# Exploring a nanobody's interface with a DUF892 family protein

The starting design was a 121-residue nanobody (VHH) directed at a DUF892 family protein from Chitinophagaceae, or possibly one domain of it.

Target sequence: MTEEDARFYRLAALLNEAILHDFESVVRLLYRVDVPEKKVRAALAENNADAGTVLARLLLEREREKAASRARYRMPDEDIPEDERW

Starting nanobody: QVQLQESGGGLVQAGGSLRLSCAASGRISDFFAIGWYRQAPGKERELVATILIERNAVYADSVRGRFTIARDNAKNTVYLQMNSLNPEDTAVYYCNAGPSFSRPTGSNNYWGQGTQVTVSS

Predicted structure:
Amino acid sequence: MTEEDARFYRLAALLNEAILHDFESVVRLLYRVDVPEKKVRAALAENNADAGTVLARLLLEREREKAASRARYRMPDEDIPEDERW
Amino acid sequence: QVQLQESGGGLVQAGGSLRLSCAASGRISDFFAIGWYRQAPGKERELVATILIERNAVYADSVRGRFTIARDNAKNTVYLQMNSLNPEDTAVYYCNAGPSFSRPTGSNNYWGQGTQVTVSS
């Protein structure tokens, strides 16, 4: 089991628990991480996995997308695009 | 603003079944979740079952296998089929919708007035 696999399972378990006990926090997290509603709707509509697992996958995919975008724009160490910093 | 109207509660013998309905004035497909909570006297309100988006159902452990949640977008209604009822299922059952994932935060969590379910032993 890789470290990324362990992180995934921990996140999925936390999300499943939060869906039951603090659902608004789950929605706020998806909004903060900028997971598009369209992707959330499609994944939950098409998947038989539990909701925490589905949402964890979306969150980690979004993080990987952001990291890949940042790595592609990484130039000599003083040139970071302003739009990616806010 | 969305209004939710529950129906289908009542008195039933242990082992029996009831079907609750929740009719919404707004489109239920606009909400991230729509489902049911319950509150027994002296206890905290607890989640019973909810549908995330189209069909991803989440159930409390205490009702899994006995209760089934379903939605009918054409009738703008969510149903809770309750089978193998026992006295510990006695509670006021509340319909809940929200929040809208694509809308600004705020009071995006809507509740019905509740319907009483009483299961006699």

Residues are numbered sequentially along each chain, not by an antibody numbering scheme. All structures and outcomes here were computed, and none has been tested experimentally.

The nanobody sat on a largely helical, hydrophobic surface. In CDR1, Phe32 lay against the target's Phe23, Val27, Leu30, Val40 and Leu44, while the backbone of Ser29 hydrogen-bonded to the target's Arg41. In CDR2, Leu52, Ile53, Arg55, Asn56 and Val58 together covered the target's Ile19, Phe23, Arg41, Leu44 and Ala45. In CDR3, Pro99 met the target's Phe23 and Val27, with Phe101 reaching across to Glu37. Framework residue Leu47 rested on the target's Leu20.

Each round mutated the incumbent, the best design up to that point, and was compared with it.

## Round 1: S29F

S29F in CDR1 was predicted to diminish binding. Ser29 had made a backbone hydrogen bond to the target's Arg41, but with phenylalanine the nanobody could not be placed reliably. The ring may have disturbed the loop's shape, though no contacts were available to confirm this. Ser29 stayed.

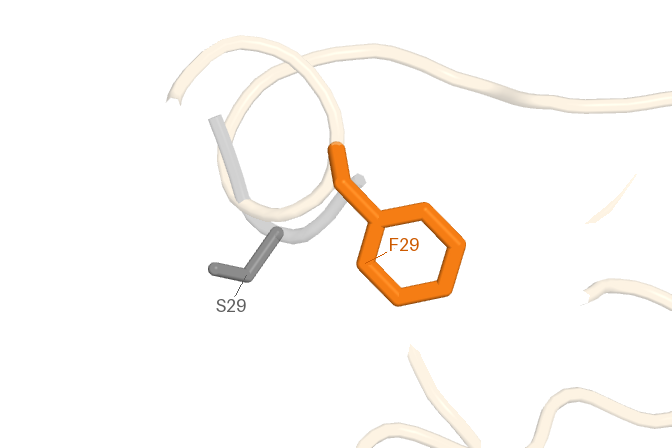
S29F laid onto the earlier pose, with the old side chain gray and the new one orange; target residues, blue in these close-ups, are too distant to appear here. Only one of the repeated predictions is pictured each time, with dashes for its possible hydrogen bonds; only those that persist from model to model count as bonds in the text.

## Round 2: F101I

F101I in CDR3 left the modelled interface essentially unchanged. Phe101 had touched the target's Val27, Leu30, Glu37 and Val40, whereas isoleucine reached only Glu37. The contacts did not explain why this loss cost so little, and the incumbent stood.

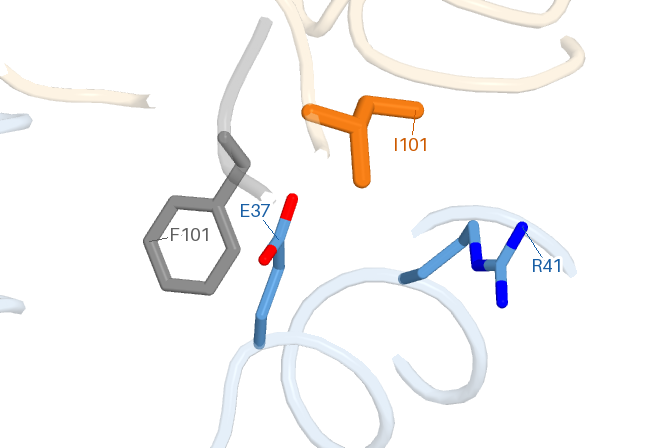
F101I near the target's Glu37 and Arg41, with the old binder laid onto the new pose.

## Round 3: N56Y

With N56Y in CDR2, the modelled interface deteriorated. Asn56 had rested against the target's Leu44, and the tyrosine variant had no dependable pose. A long aromatic side chain may have been hard to accommodate there. Asparagine was kept.

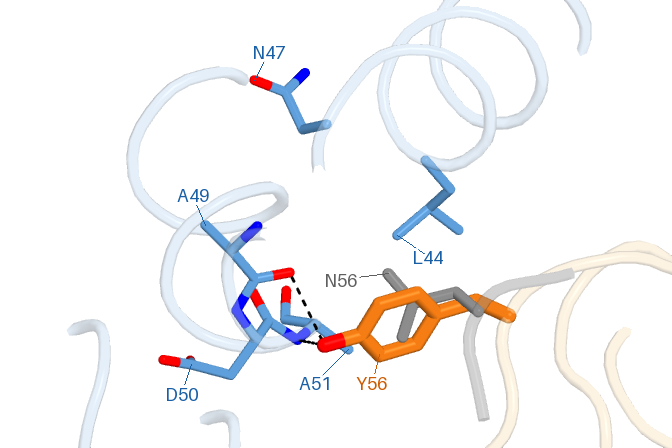
N56Y with the target's Leu44, Asn47, Ala49, Asp50 and Ala51.

## Round 4: Y59F

The predicted effect of Y59F in CDR2 was neutral. Both rings only grazed the target's Leu20, so the tyrosine hydroxyl apparently contributed little. The mutation was not adopted.

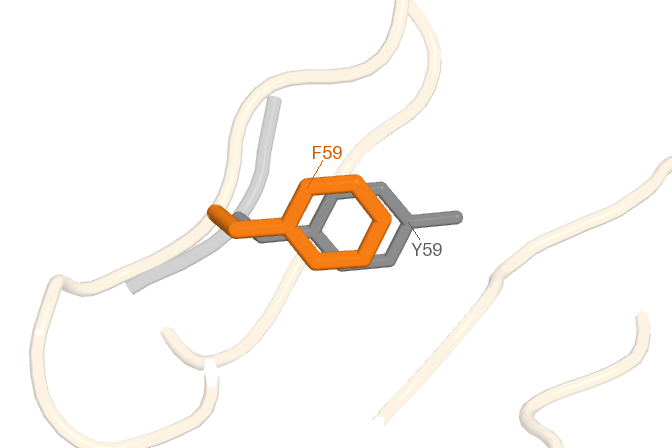
Y59F, with no target residue near enough to draw.

## Round 5: F101R

F101R had a negative predicted effect. Phenylalanine's contacts with the target's Val27, Leu30, Glu37 and Val40 gave way to an uncertain pose. Arginine might in principle pair with Glu37, but it would also bring positive charge near hydrophobic residues and the target's Arg41. It was discarded.

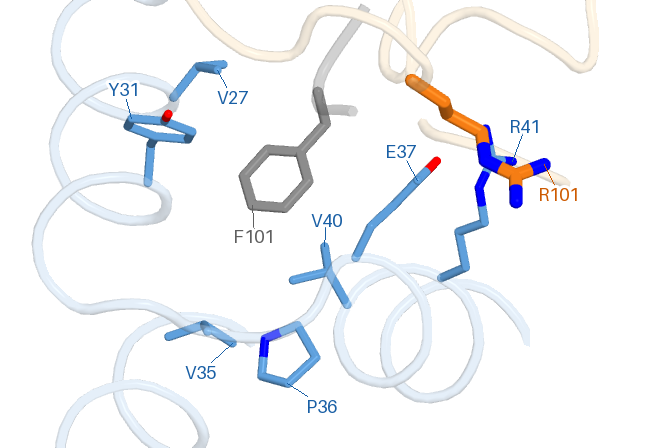
F101R laid onto the earlier pose, among target residues including Val27, Glu37, Val40 and Arg41.

## Round 6: I53A

I53A in CDR2 was predicted to boost binding greatly. Alanine touched the same target residues as isoleucine had, Arg41 and Leu44, so new partners did not account for the gain. One plausible reading is that the branched side chain had crowded this helix, while a methyl group let the loop settle against it. This variant became the incumbent.

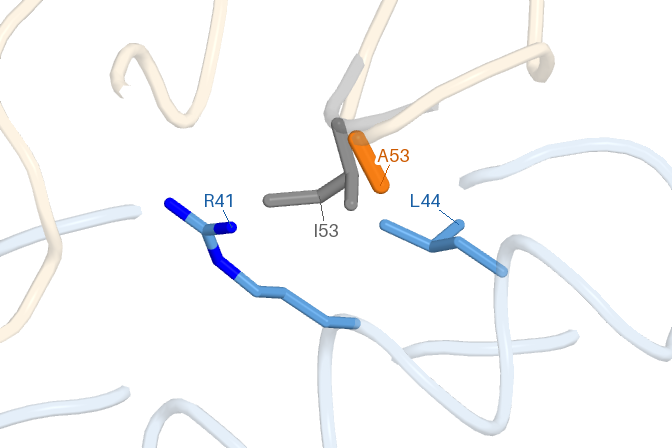
I53A beside the target's Arg41 and Leu44.

## Round 7: D30P

The modelled interface deteriorated with D30P in CDR1. Asp30 had only brushed the target's Arg41, whereas proline made a backbone hydrogen bond to it. The nanobody's Asn56 and Asn109 also gained hydrogen bonds, to the target's Leu44 backbone and Glu24 respectively. These gains left the decline unexplained, although proline's rigidity may have strained the loop. Asp30 remained.

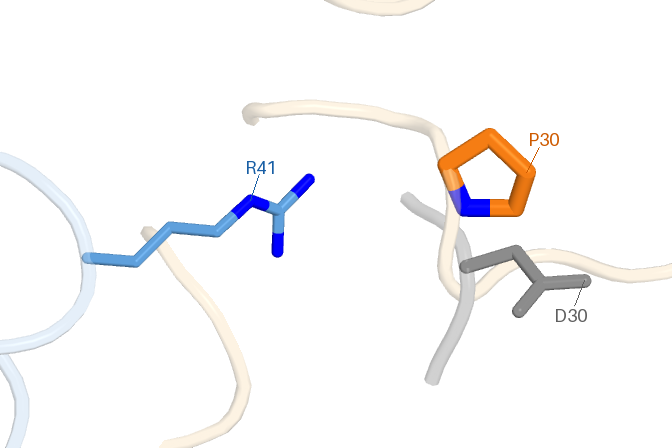
D30P next to the target's Arg41.

## Round 8: L52M

L52M in CDR2 was predicted to diminish binding. Methionine lay against the target's Phe23 just as leucine had, and the nanobody's Phe32 gained contact with the target's Val27. The contacts offered no clear cause; perhaps compact leucine fitted the ring better than a flexible chain did. Leucine was retained.

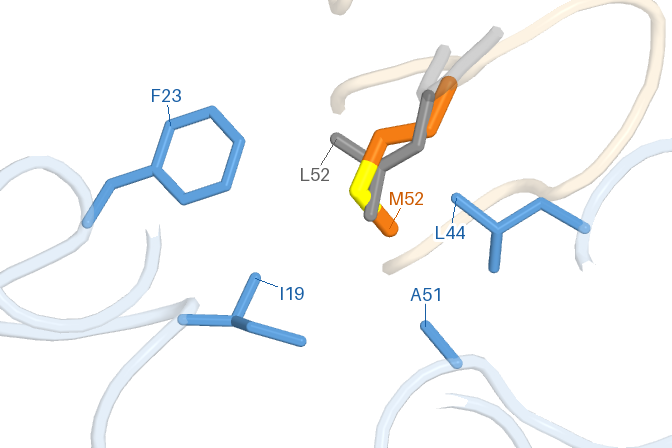
L52M with the target's Ile19, Phe23, Leu44 and Ala51.

## Round 9: F101E

F101E made no appreciable difference to predicted binding. In this incumbent, Phe101 touched the target's Leu30 and Glu37. Glutamate scarcely reached Glu37, while the nanobody's Asn109 gained a hydrogen bond to the target's Glu24. The acid may have been tolerated because it stayed mostly clear of the surface. It was not carried forward.

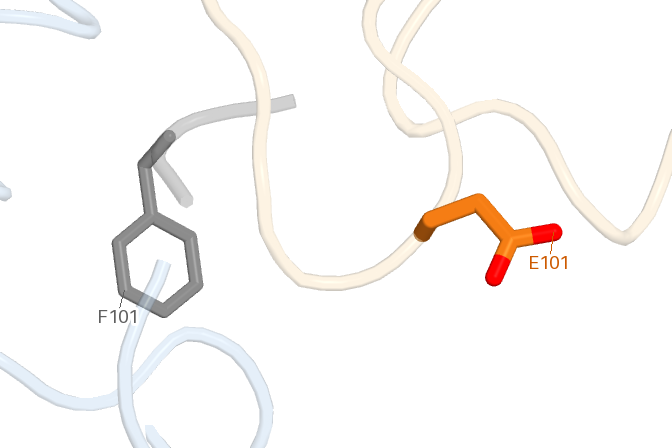
F101E with the old binder laid onto the new pose and no target residue in drawing range.

## Round 10: F101I and S107T

With F101I and S107T together in CDR3, the modelled interface improved. Ile101 covered the target's Val27 and Val40 as well as Leu30 and Glu37, and the backbone of the nanobody's Phe31 gained a hydrogen bond to the target's Arg41. Neither serine nor threonine at 107 made lasting contact.

F101I alone had been neutral in round 2, but that was before I53A, so this round could not apportion the credit. Both mutations entered the incumbent.

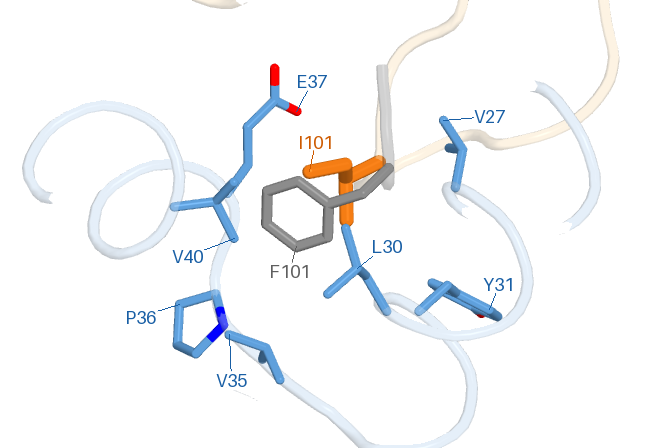
F101I among target residues including Val27, Leu30, Glu37 and Val40.

## Round 11: F31Y and I101R

Combining F31Y in CDR1 with I101R had a strongly negative predicted effect. The incumbent's Phe31 backbone had bonded to the target's Arg41, and Ile101 had occupied the patch around the target's Val27 and Val40. The variant yielded no trustworthy pose. Round 5 made arginine a suspect, but tyrosine's share was unknown. Both were dropped.

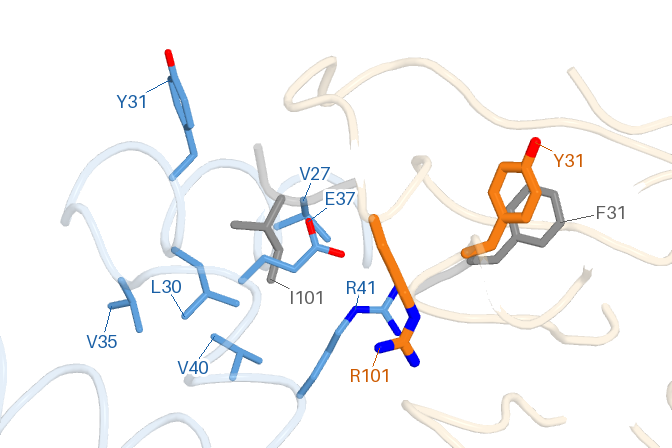
I101R and F31Y laid onto the earlier pose, with target residues including Val27, Leu30, Glu37 and Arg41.

## Round 12: I101L

Predicted binding diminished with I101L. Leucine met the same target residues as its isomer: Val27, Leu30, Glu37 and Val40. The difference may therefore have been one of shape, since isoleucine branches closer to the backbone and restricts it more. Ile101 stayed.

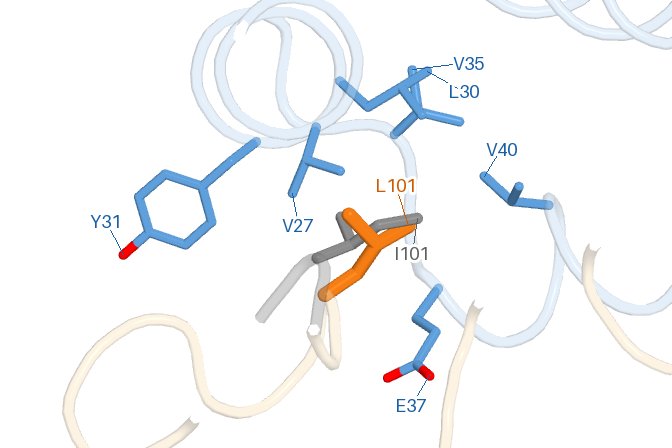
I101L facing target residues including Val27, Leu30, Glu37 and Val40.

## Round 13: N56H

N56H was neutral in its predicted effect. By now Asn56 touched the target's Leu44 and Ala51 and hydrogen-bonded to the backbone of Ala49. Histidine kept these contacts and added bonds to the Leu44 and Ala51 backbones. A modest polar ring seemed to fit where tyrosine earlier had not, but the extra bonds brought no clear benefit, and Asn56 remained.

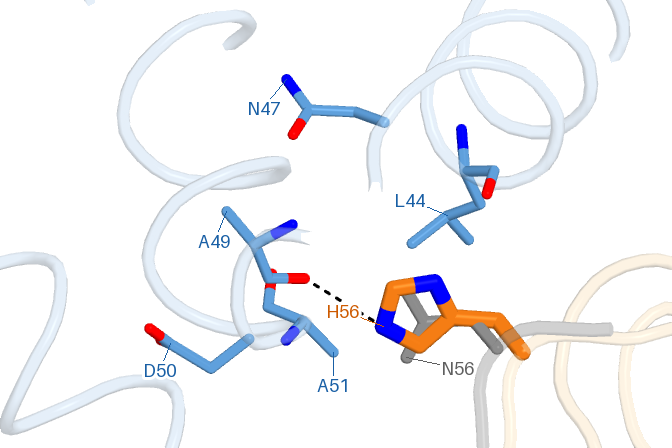
N56H alongside the target's Leu44, Asn47, Ala49, Asp50 and Ala51.

## Round 14: F32W and I101K

The modelled interface deteriorated when F32W in CDR1 was paired with I101K. Phe32 had touched the target's Phe23, Val40 and Leu44. Tryptophan left Leu44, spread toward Val27, Leu30 and Glu37, and hydrogen-bonded to the target's Tyr31. Lys101 gave up isoleucine's hydrophobic partners and formed a salt bridge with the target's Glu37, but lay near the like charge of Arg41.

Despite some new packing elsewhere, the nanobody's Asp30 and Phe31 lost their backbone bonds to Arg41, and Ala53 lost the target's Leu44. Either mutation could have driven this rearrangement, and neither was kept.

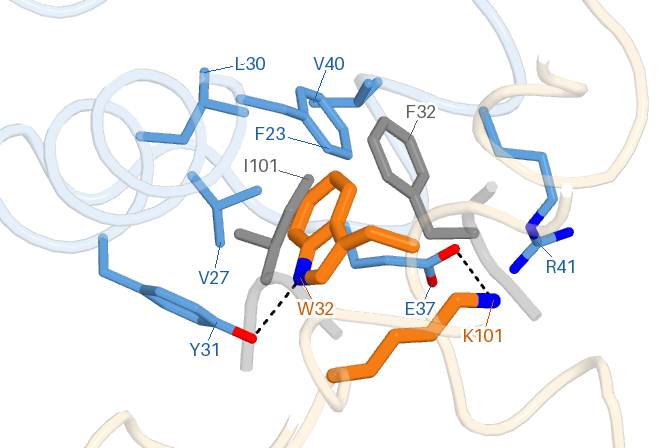
F32W and I101K with target residues including Phe23, Tyr31, Glu37 and Arg41.

## Round 15: I101F

The reversion I101F was predicted to diminish binding. Phenylalanine touched the target's Glu37 and Arg41 but left Val27, Leu30 and Val40. The nanobody's Phe32 picked up Val27 and Leu30, yet the backbone bonds from Asp30 and Phe31 to Arg41 disappeared. Because Thr107 was present in both designs, this comparison showed that isoleucine itself mattered in this setting. The incumbent held.

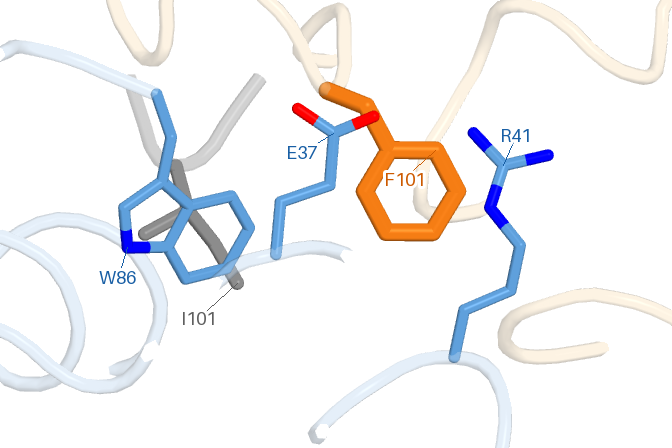
I101F near the target's Glu37, Arg41 and Trp86, with the old binder laid onto the new pose.

## Round 16: G98Y

G98Y in CDR3 had a positive predicted effect. Glycine had hardly reached the target's Phe23. Tyrosine lay against Phe23, Glu24 and Val27 and hydrogen-bonded to Glu24, a sensible match of ring and hydroxyl to a hydrophobic patch with an acidic edge.

The nanobody's Ala33 and Pro99 lost contact with Phe23, and Pro99 gained a backbone bond to the target's Arg41 as Phe31 lost its own. Filling the space beside glycine apparently outweighed these losses, and Tyr98 joined the incumbent.

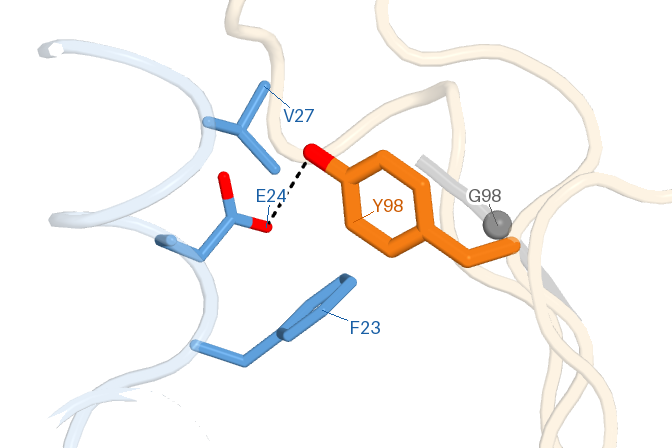
G98Y against the target's Phe23, Glu24 and Val27.

## Round 17: Y59L

Y59L left predicted binding about where it was. Like tyrosine, leucine only skimmed the target's Leu20, suggesting that an aromatic ring was unnecessary here. The incumbent was unchanged.

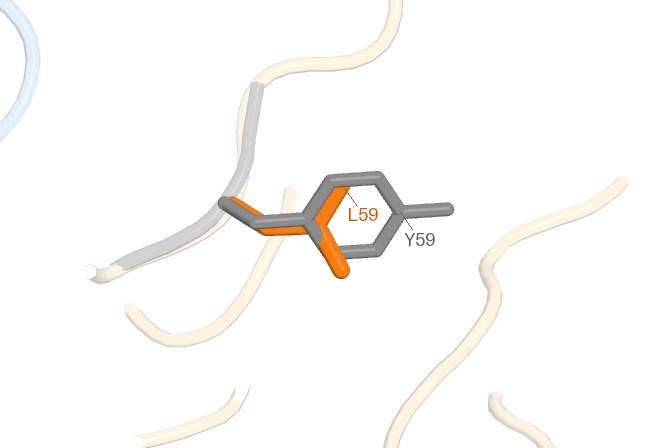
Y59L, with no target residue close enough to show.

## Round 18: Y59I

With Y59I, the modelled interface held steady. Isoleucine's different branching did not strengthen the marginal contact with the target's Leu20, probably because the position lay too far out. Tyr59 stayed.

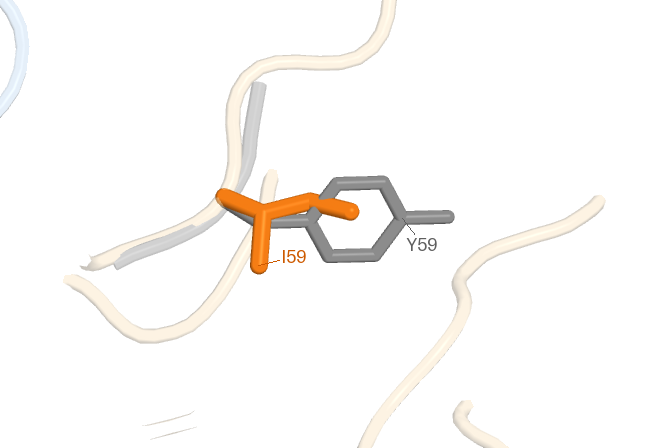
Y59I, with no target residue within drawing distance.

## Round 19: D30M and Y59M

The predicted effect of D30M with Y59M was negligible. Met30 preserved Asp30's backbone hydrogen bond to the target's Arg41, an interaction that needs no acidic side chain. Met59 remained as peripheral to the target's Leu20 as tyrosine had been. Neither was adopted.

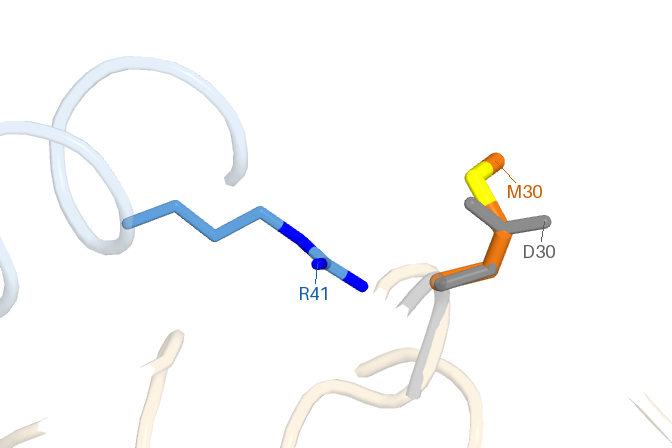
D30M beside the target's Arg41.

## The final design

The best design overall came from round 16 and carried I53A, G98Y, F101I and S107T. Its modelled interface was confidently placed and greatly improved over the start.

Final nanobody: QVQLQESGGGLVQAGGSLRLSCAASGRISDFFAIGWYRQAPGKERELVATILAERNAVYADSVRGRFTIARDNAKNTVYLQMNSLNPEDTAVYYCNAYPSISRPTGTNNYWGQGTQVTVSS

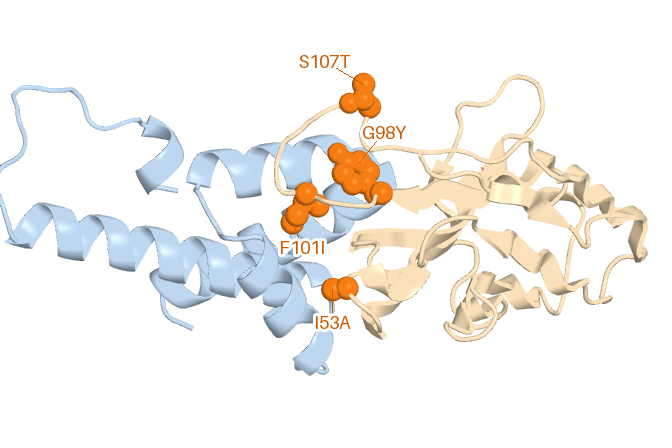
The whole final complex, with the target pale blue, the nanobody pale orange and side chains that differ from the start shown as orange spheres.

## What this target wants from a binder

The predictions favored close coverage of the target's hydrophobic helical surface. The nanobody's Phe32 and Leu52 shared Phe23 and Leu44, while Leu47 and Val58 covered Ile19. Three choices stood out: small alanine at 53 against the target's Arg41 and Leu44, tyrosine at 98 across Phe23, Glu24 and Val27, and isoleucine at 101 against Val27, Glu37 and Val40. The preference at 101 emerged only after other mutations were in place.

Polar contacts bordered this core. The backbones of the nanobody's Asp30 and Pro99 bonded to the target's Arg41, while Ser100, Ile101 and Ser102 bonded to Glu37. Position 56 accepted asparagine or histidine beside the target's Ala49 backbone. Position 59 tolerated every hydrophobic replacement tried and gained from none.

The predictions disfavored phenylalanine at nanobody position 29, proline at 30, methionine at 52 and tyrosine at 56. At 101, leucine and phenylalanine fell short of isoleucine in the later designs, and every variant with a positive charge there fared worse, although only arginine was tried alone. Extra hydrogen bonds or a salt bridge did not guarantee a gain in predicted binding; side chains of suitable size and shape appeared to matter more.